# Designing an antibody Fv against CcmA

The binder covers a surface of β-strands and connecting loops on CcmA, a *Saprospira* protein involved in cell shape determination. The binder is an antibody Fv, whose residues are marked HC (heavy chain) or LC (light chain) and numbered sequentially along each chain. All structures and binding effects described here are computed estimates, untested by experiment.

Target sequence: MEENKAIGAKDVCILAQGTIIEGSLETNANIRLEGEVHGTISCGGRLVMAPKSKVMGQINCKEMISEGESKGNVKASALVYLQASAQLKGDIDCERLQVEQGAIFNGQCTMPKDKA

Starting design: VH: EVQLQESGPSLVKPSQTLSLTCSVTGDSVTRRYWSWIRKFPGNKLEYMGYIWGNGKTYYHPSLKSRISITRDTSKNQYYLQLNSVTTEDTATYYCASGIKGVWGAGTTVTVSS VL: DIVLTQSPATLSVTPGDSVSLSCRASQSVSYSLHWYQQKSHESPRLLIKYADTLNSGIPSRFSGSGSGTDFTLSINSVETEDFGMYFCQQSTWDSVTFGGGTKLEIK

Computed backbone of the complex, before any changes:
Amino acid sequence: MEENKAIGAKDVCILAQGTIIEGSLETNANIRLEGEVHGTISCGGRLVMAPKSKVMGQINCKEMISEGESKGNVKASALVYLQASAQLKGDIDCERLQVEQGAIFNGQCTMPKDKA
Amino acid sequence: EVQLQESGPSLVKPSQTLSLTCSVTGDSVTRRYWSWIRKFPGNKLEYMGYIWGNGKTYYHPSLKSRISITRDTSKNQYYLQLNSVTTEDTATYYCASGIKGVWGAGTTVTVSS
Amino acid sequence: DIVLTQSPATLSVTPGDSVSLSCRASQSVSYSLHWYQQKSHESPRLLIKYADTLNSGIPSRFSGSGSGTDFTLSINSVETEDFGMYFCQQSTWDSVTFGGGTKLEIK
Repeated sequence: MEENKAIGAKDVCILAQGTIIEGSLETNANIRLEGEVHGTISCGGRLVMAPKSKVMGQINCKEMISEGESKGNVKASALVYLQASAQLKGDIDCERLQVEQGAIFNGQCTMPKDKA
Repeated sequence: EVQLQESGPSLVKPSQTLSLTCSVTGDSVTRRYWSWIRKFPGNKLEYMGYIWGNGKTYYHPSLKSRISITRDTSKNQYYLQLNSVTTEDTATYYCASGIKGVWGAGTTVTVSS
Repeated sequence: DIVLTQSPATLSVTPGDSVSLSCRASQSVSYSLHWYQQKSHESPRLLIKYADTLNSGIPSRFSGSGSGTDFTLSINSVETEDFGMYFCQQSTWDSVTFGGGTKLEIK
């Protein structure tokens, strides 16, 4: 596989455990969230939620990989992956949903239909 | 803590533009999002729109053709402009912090000839 | 347009009673339903966010429940300071609407 050393790879915004944001977070980068966000996350790439992370509000991203807790709606253009410790209360709009045994998803998932 | 105060005219004639100011203390208009909401006679609430800390706006579809929400970061204020008002726009207007759920005291605007 | 219907329109109670206020949505809002209190001549105060999360500084006698289309605000042992209007509000994606309100008044 091509080495992942290409110039222009997306940066990662890391929000350490203990960080609390009240407001919006908008970036073209990937996000690793270990803290809490109360509001809206809009990331142009992958949102990774660590096991103790929390989001209360809306998430817009390309991919979401979660071990944390979220309440609110998620719109992802590609994958939402809820790992074993994840909890999500809300609706998901995504291309693919993967849910590991142990994860909690309470809501509705909408995926695009194949249309002419 | 966060405080919001509306100001502007209490009387506006039909077809004119309603302009209101929200002065914010205890937080910056460059953070979070900031809303305008109105309460009609009879206690009906209508969410008019908001402005994000980065300047992006959202407007309720029924108002989109005549509403504008702007801000002045140096004065820590944000503004409502509602064009072509009619008597149906008579209401108490509130500014509010969207995330914190804190509202101003409200200002009553009457639209009458 | 998502319509929120609150019932009852008026609820008359004695301090110490426990009450429940209803908000029904015309279509699912999932957990994106919030409760506000507005007393006479005051601005609205956020009580409950995202259906069941108590806002900071709000007494624990207030609680919220529900999801989807049916939501309840409960007040355990109403105090004299609790009389006033209660509104539900939904915020799904870019849509924000309010219910018509329930007036909680002294019997």

Each design applies one or two swaps to the working design, the best found up to that point, and is compared with it.

## LC CDR1 and the CDR2 loops

The first design combines LC Y31F in CDR1 with LC Y50H in CDR2. The starting Fv cannot be placed reliably on the target, so neither tyrosine has assignable contacts. Modeling suggests that the binder loses affinity with these swaps. Its placement remains uncertain, leaving the loss unexplained, and the starting sequence stays the working design.

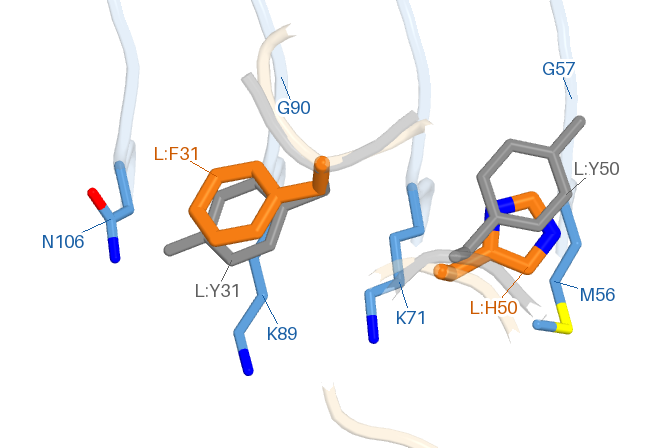
LC Y31F and Y50H near target Met56, Lys71, Lys89 and Asn106, with old side chains in gray, new ones in orange and target residues in blue. The close-ups each come from a single predicted structure, whose polar contacts are dashed; the discussion ignores those that don't recur across predictions.

The next design alters both CDR2 loops through HC N54R and LC T53D, again with no prior contacts to consult. This variant seems to bind more strongly in the model and becomes the working design. A defined complex emerges, in which LC Asp53 rests against target Met56 and forms a salt bridge with target Lys71, while HC Arg54 has no consistent partner. The new charge pair plausibly helps to locate the Fv, although the two swaps are not tested separately.

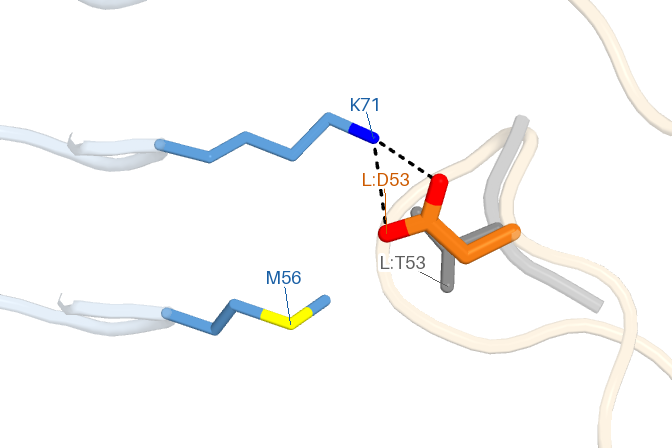
LC T53D beside target Met56 and Lys71.

## Around target Gly39 and Lys71

HC I99L moves the branch point of a CDR3 side chain that grazes target His38 and Gly39. According to the structural model, binding is essentially unaffected, and the isoleucine is kept. The leucine makes no persistent contact, which suggests that the original light touch contributes little at this stage.

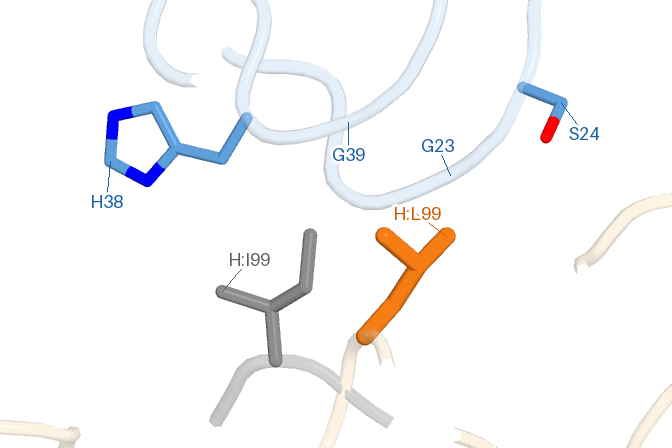
HC I99L near target Gly23, Ser24, His38 and Gly39.

LC D53E adds one methylene to the acid that meets target Met56 and Lys71. With this swap, binding is predicted to go down, so the aspartate stays. The Fv no longer settles into a reliable position. Because the charge is unchanged, the likely cause is geometry: the longer glutamate may be unable to pair with the lysine while fitting against the methionine.

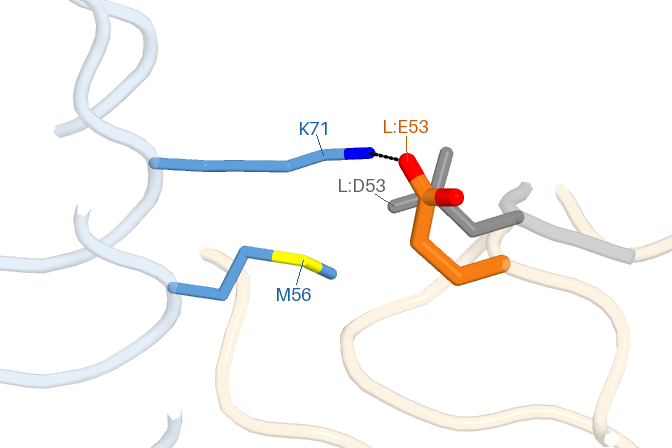
LC D53E beside target Met56 and Lys71.

## The CDR1 loops and neighboring LC contacts

HC Y33G removes a ring that brushes target Thr40, and the accompanying LC Y31E replaces one lying against target Lys71, Lys89 and Gly90. The variant's predicted affinity sinks far below that of the working design, and neither swap is kept. No dependable complex forms. Glutamate might seem suited to two lysines, but it lacks the flat surface that tyrosine offers their hydrocarbon stems. The glycine could also loosen HC CDR1, so either swap may be responsible.

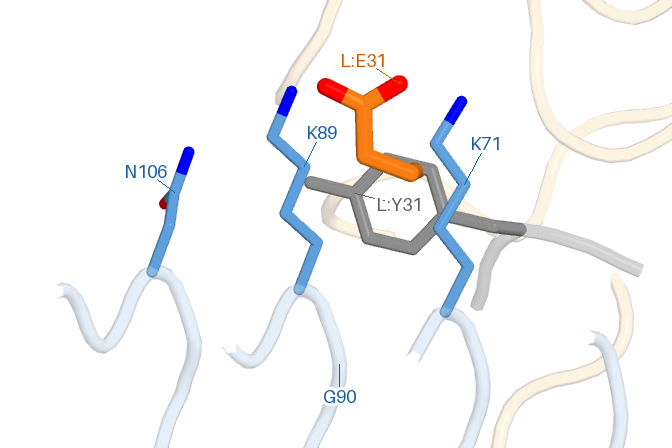
LC Y31E among target Lys71, Lys89, Gly90 and Asn106.

LC S32Y and LC D53Y replace a serine that just reaches target Gln58 and the aspartate engaging target Met56 and Lys71. Modeling indicates a large loss of affinity, and the working design stands. The variant's contacts cannot be assigned with confidence. Losing the salt bridge is a reasonable explanation, given the sensitivity of LC position 53, though a ring at LC position 32 may also crowd the interface.

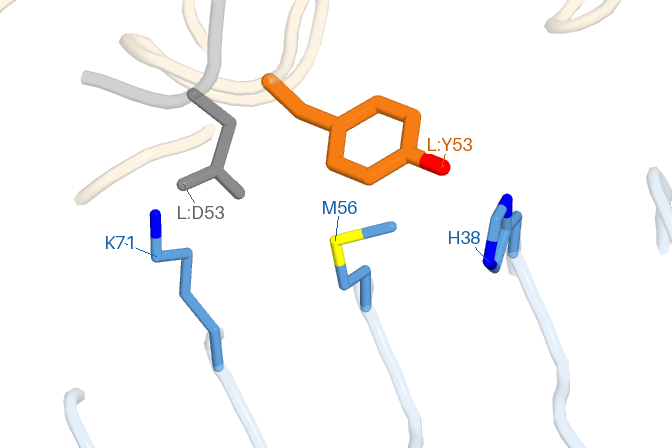
LC D53Y near target His38, Met56 and Lys71.

Another design pairs LC D52S with LC S91D. LC Asp52 makes a second salt bridge to target Lys71, and the backbone of LC Ser91, in CDR3, hydrogen bonds to target Gln58. The modeled variant appears to bind much less strongly and is set aside. Its orientation on the target is unresolved. The Fv's net charge is preserved, so the location of the acid probably matters, whether the harm comes from its removal in CDR2 or its addition in CDR3.

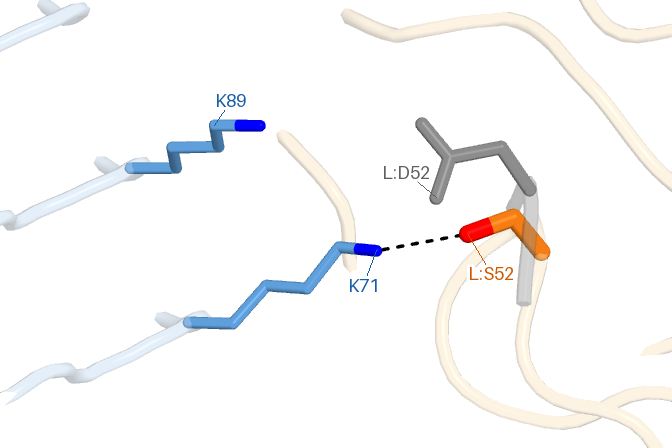
LC D52S near target Lys71 and Lys89.

LC Y31I and LC W93F shrink two aromatic residues. The tyrosine contacts target Lys71, Lys89 and Gly90, while the CDR3 tryptophan leans on target Gln58 and Lys75 and hydrogen bonds to that glutamine through its own backbone. In the structural model, the pair sharply decreases binding, so both original residues remain. The variant has no well-defined binding position. Both replacements are hydrophobic, which hints that ring size and shape matter at one or both sites.

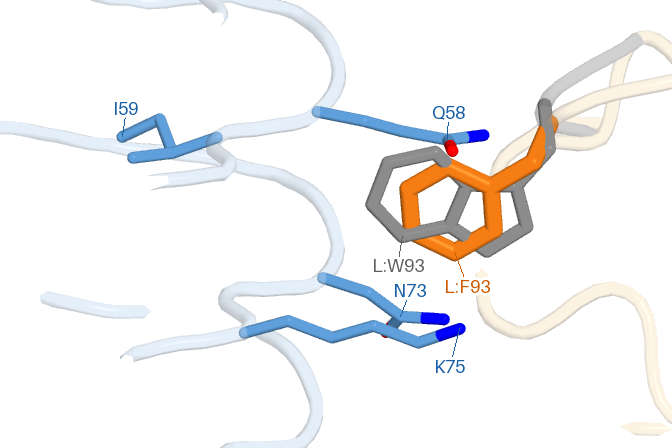
LC W93F, with the variant laid onto the earlier design's pose, near target Gln58, Ile59, Asn73 and Lys75.

## Around target Ser24 and Asn73

HC R31L changes a CDR1 arginine that skims target Glu22 and Gly23, and HC G98S changes a CDR3 glycine with no stable target contact. When both are applied, binding is expected to go up, and this becomes the working design. HC Leu31 hydrogen bonds to target Ser24 through its backbone, including a bond between the two main chains, while HC Ser98 still finds no regular partner. The gain may therefore reflect better seating of the loops, but it cannot be assigned to either swap alone.

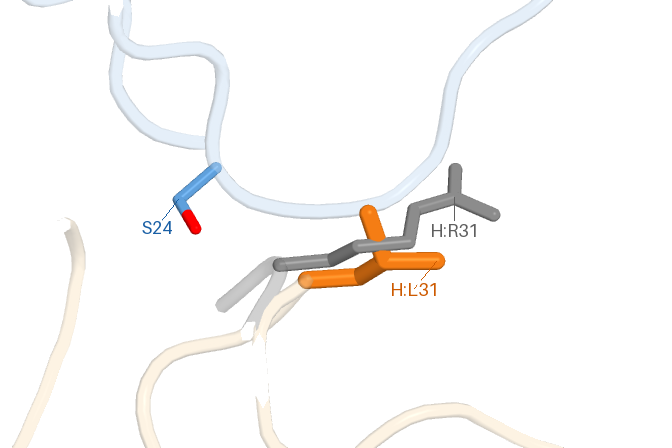
HC R31L beside target Ser24, with the old binder laid onto the new pose.

LC Y31E returns, now with LC S32Q. In the working design, the tyrosine lies against target Lys71, Lys89 and Asn106, and the serine lightly touches target Asn73. The variant's computed affinity falls far below that of the working design, and the swaps are dropped. A reliable complex is again absent. Two large losses now share LC Y31E, which casts suspicion on it without isolating it.

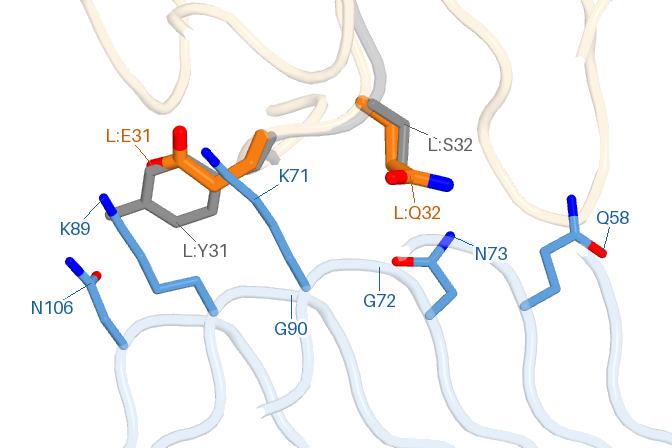
LC Y31E and S32Q near target Gln58, Lys71, Asn73, Lys89 and Asn106.

LC T92N replaces a CDR3 threonine in marginal contact with target Asn73. Modeling suggests a large gain in affinity, and the swap enters the working design. LC Asn92 hydrogen bonds to target Asn73, and the adjacent LC Trp93 gains contact with target Asp91. An amide carries its donor and acceptor farther from the backbone than the threonine hydroxyl, which probably lets it reach its partner and may also help to seat the tryptophan.

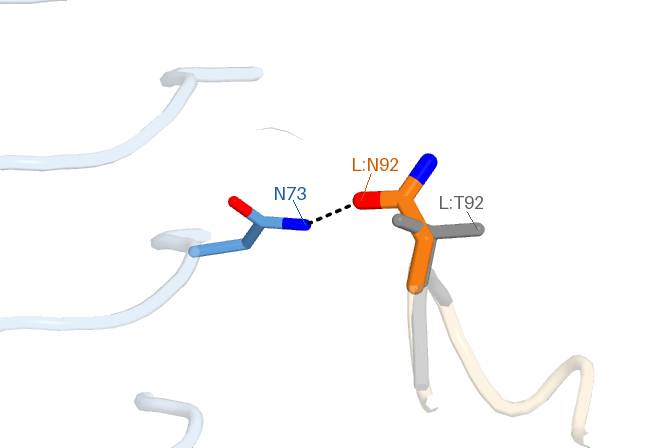
LC T92N beside target Asn73.

## HC CDR3 at target Glu22

HC K100Q puts a neutral amide in place of the lysine that forms a salt bridge with target Glu22. The variant is predicted to bind about as strongly as the working design, which keeps the lysine. The glutamine only brushes the glutamate. The bridge apparently yields little net benefit, perhaps because pairing the charges barely repays the cost of taking them out of water.

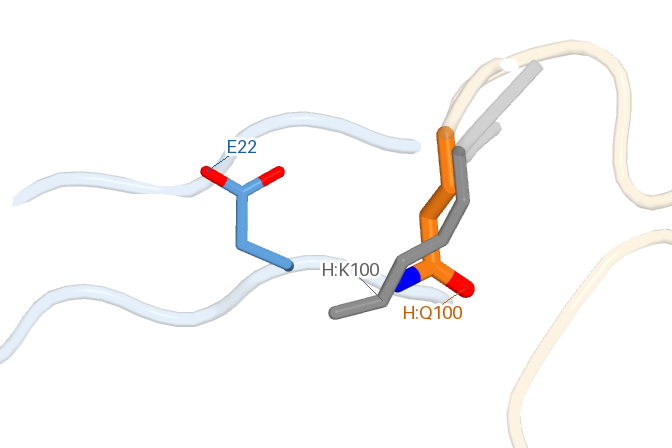
HC K100Q beside target Glu22.

HC K100S replaces the same partner of target Glu22 with a much shorter side chain. The structural model shows binding roughly unchanged, and the lysine again stays. The serine makes no lasting contact, and HC Arg32 no longer sits against target Gly23. Together, the two variants imply that neither charge nor length is essential here.

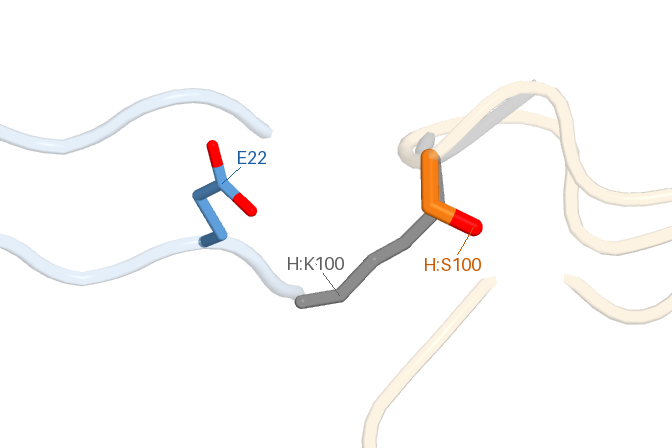
HC K100S beside target Glu22.

## Contacts of HC CDR3 and LC CDR1

HC I99A trims an isoleucine that now lies against target Gly23 and Gly39. Alongside it, LC S30H enlarges a serine that hydrogen bonds to both the backbone and side chain of target Asp91. With both swaps applied, predicted binding drops steeply, and neither is retained. The Fv's position becomes uncertain. Alanine may leave a gap over the glycines, or histidine may be too bulky to reproduce the serine's close hydrogen bonds.

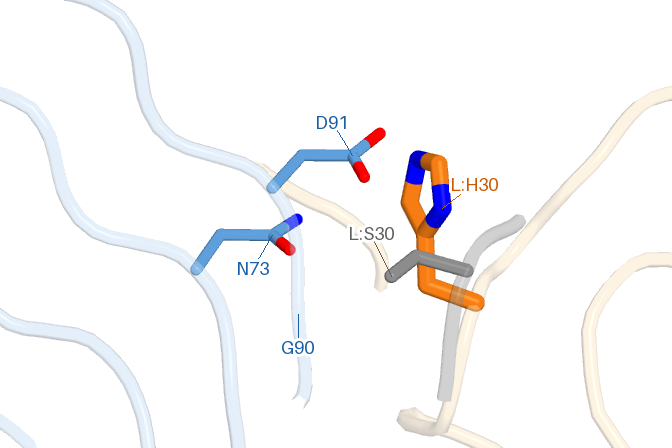
LC S30H near target Asn73, Gly90 and Asp91.

LC Y31L changes only the tyrosine, which now rests on target Lys89 and Asn106. The variant's modeled affinity sinks far below that of the working design, so the tyrosine is kept. The leucine contacts target Lys71 and Lys89 but misses Asn106, and LC Trp93 loses contact with target Gln58. This single swap suggests that hydrophobicity cannot substitute for the tyrosine's broad ring and reach. The earlier losses involving glutamate and isoleucine agree, while the paired design containing phenylalanine leaves the hydroxyl's role open.

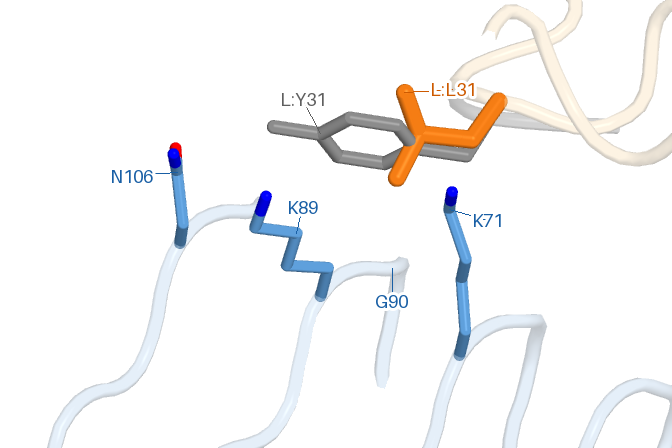
LC Y31L among target Lys71, Lys89, Gly90 and Asn106.

## The whole interface

The best design overall carries HC R31L, N54R and G98S with LC T53D and T92N. It is predicted to bind far better than the starting Fv, through a confidently modeled interface.

Final design: VH: EVQLQESGPSLVKPSQTLSLTCSVTGDSVTLRYWSWIRKFPGNKLEYMGYIWGRGKTYYHPSLKSRISITRDTSKNQYYLQLNSVTTEDTATYYCASSIKGVWGAGTTVTVSS VL: DIVLTQSPATLSVTPGDSVSLSCRASQSVSYSLHWYQQKSHESPRLLIKYADDLNSGIPSRFSGSGSGTDFTLSINSVETEDFGMYFCQQSNWDSVTFGGGTKLEIK

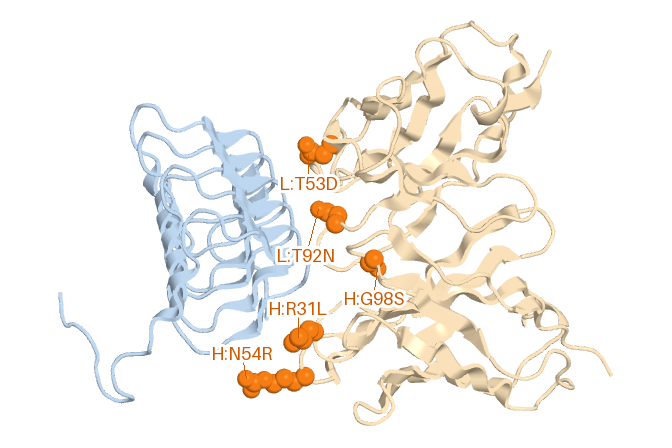
The final complex, with the target in pale blue, the binder in pale orange and side chains that differ from the start as orange spheres.

The predictions favor a closely fitted light chain. Target Lys71 is best met by aspartates at LC positions 52 and 53, and target Asn73 by an asparagine at LC position 92. Tyrosine at LC position 31 covers target Lys89 and Asn106. Single swaps directly support the choices at LC positions 31, 53 and 92. Contacts and paired swaps give weaker support for LC Asp52, for the small hydrogen-bonding LC Ser30 at target Asp91, and for the broad rings of LC Tyr50 over target Met56 and LC Trp93 over target Gln58 and Lys75.

On the heavy chain, the favored model places the backbone of HC Leu31 at target Ser24, HC Tyr33 at target Thr40 and HC Ile99 over target Gly23 and Gly39. HC Arg54 and HC Lys56 meet target Glu26, although their individual value is untested, and HC position 100 tolerates neutral polar residues. The predictions argue against lengthening or removing the acids at target Lys71, shrinking the contacting aromatics, or adding bulk at LC positions 30 and 32, with that last caution resting only on paired swaps.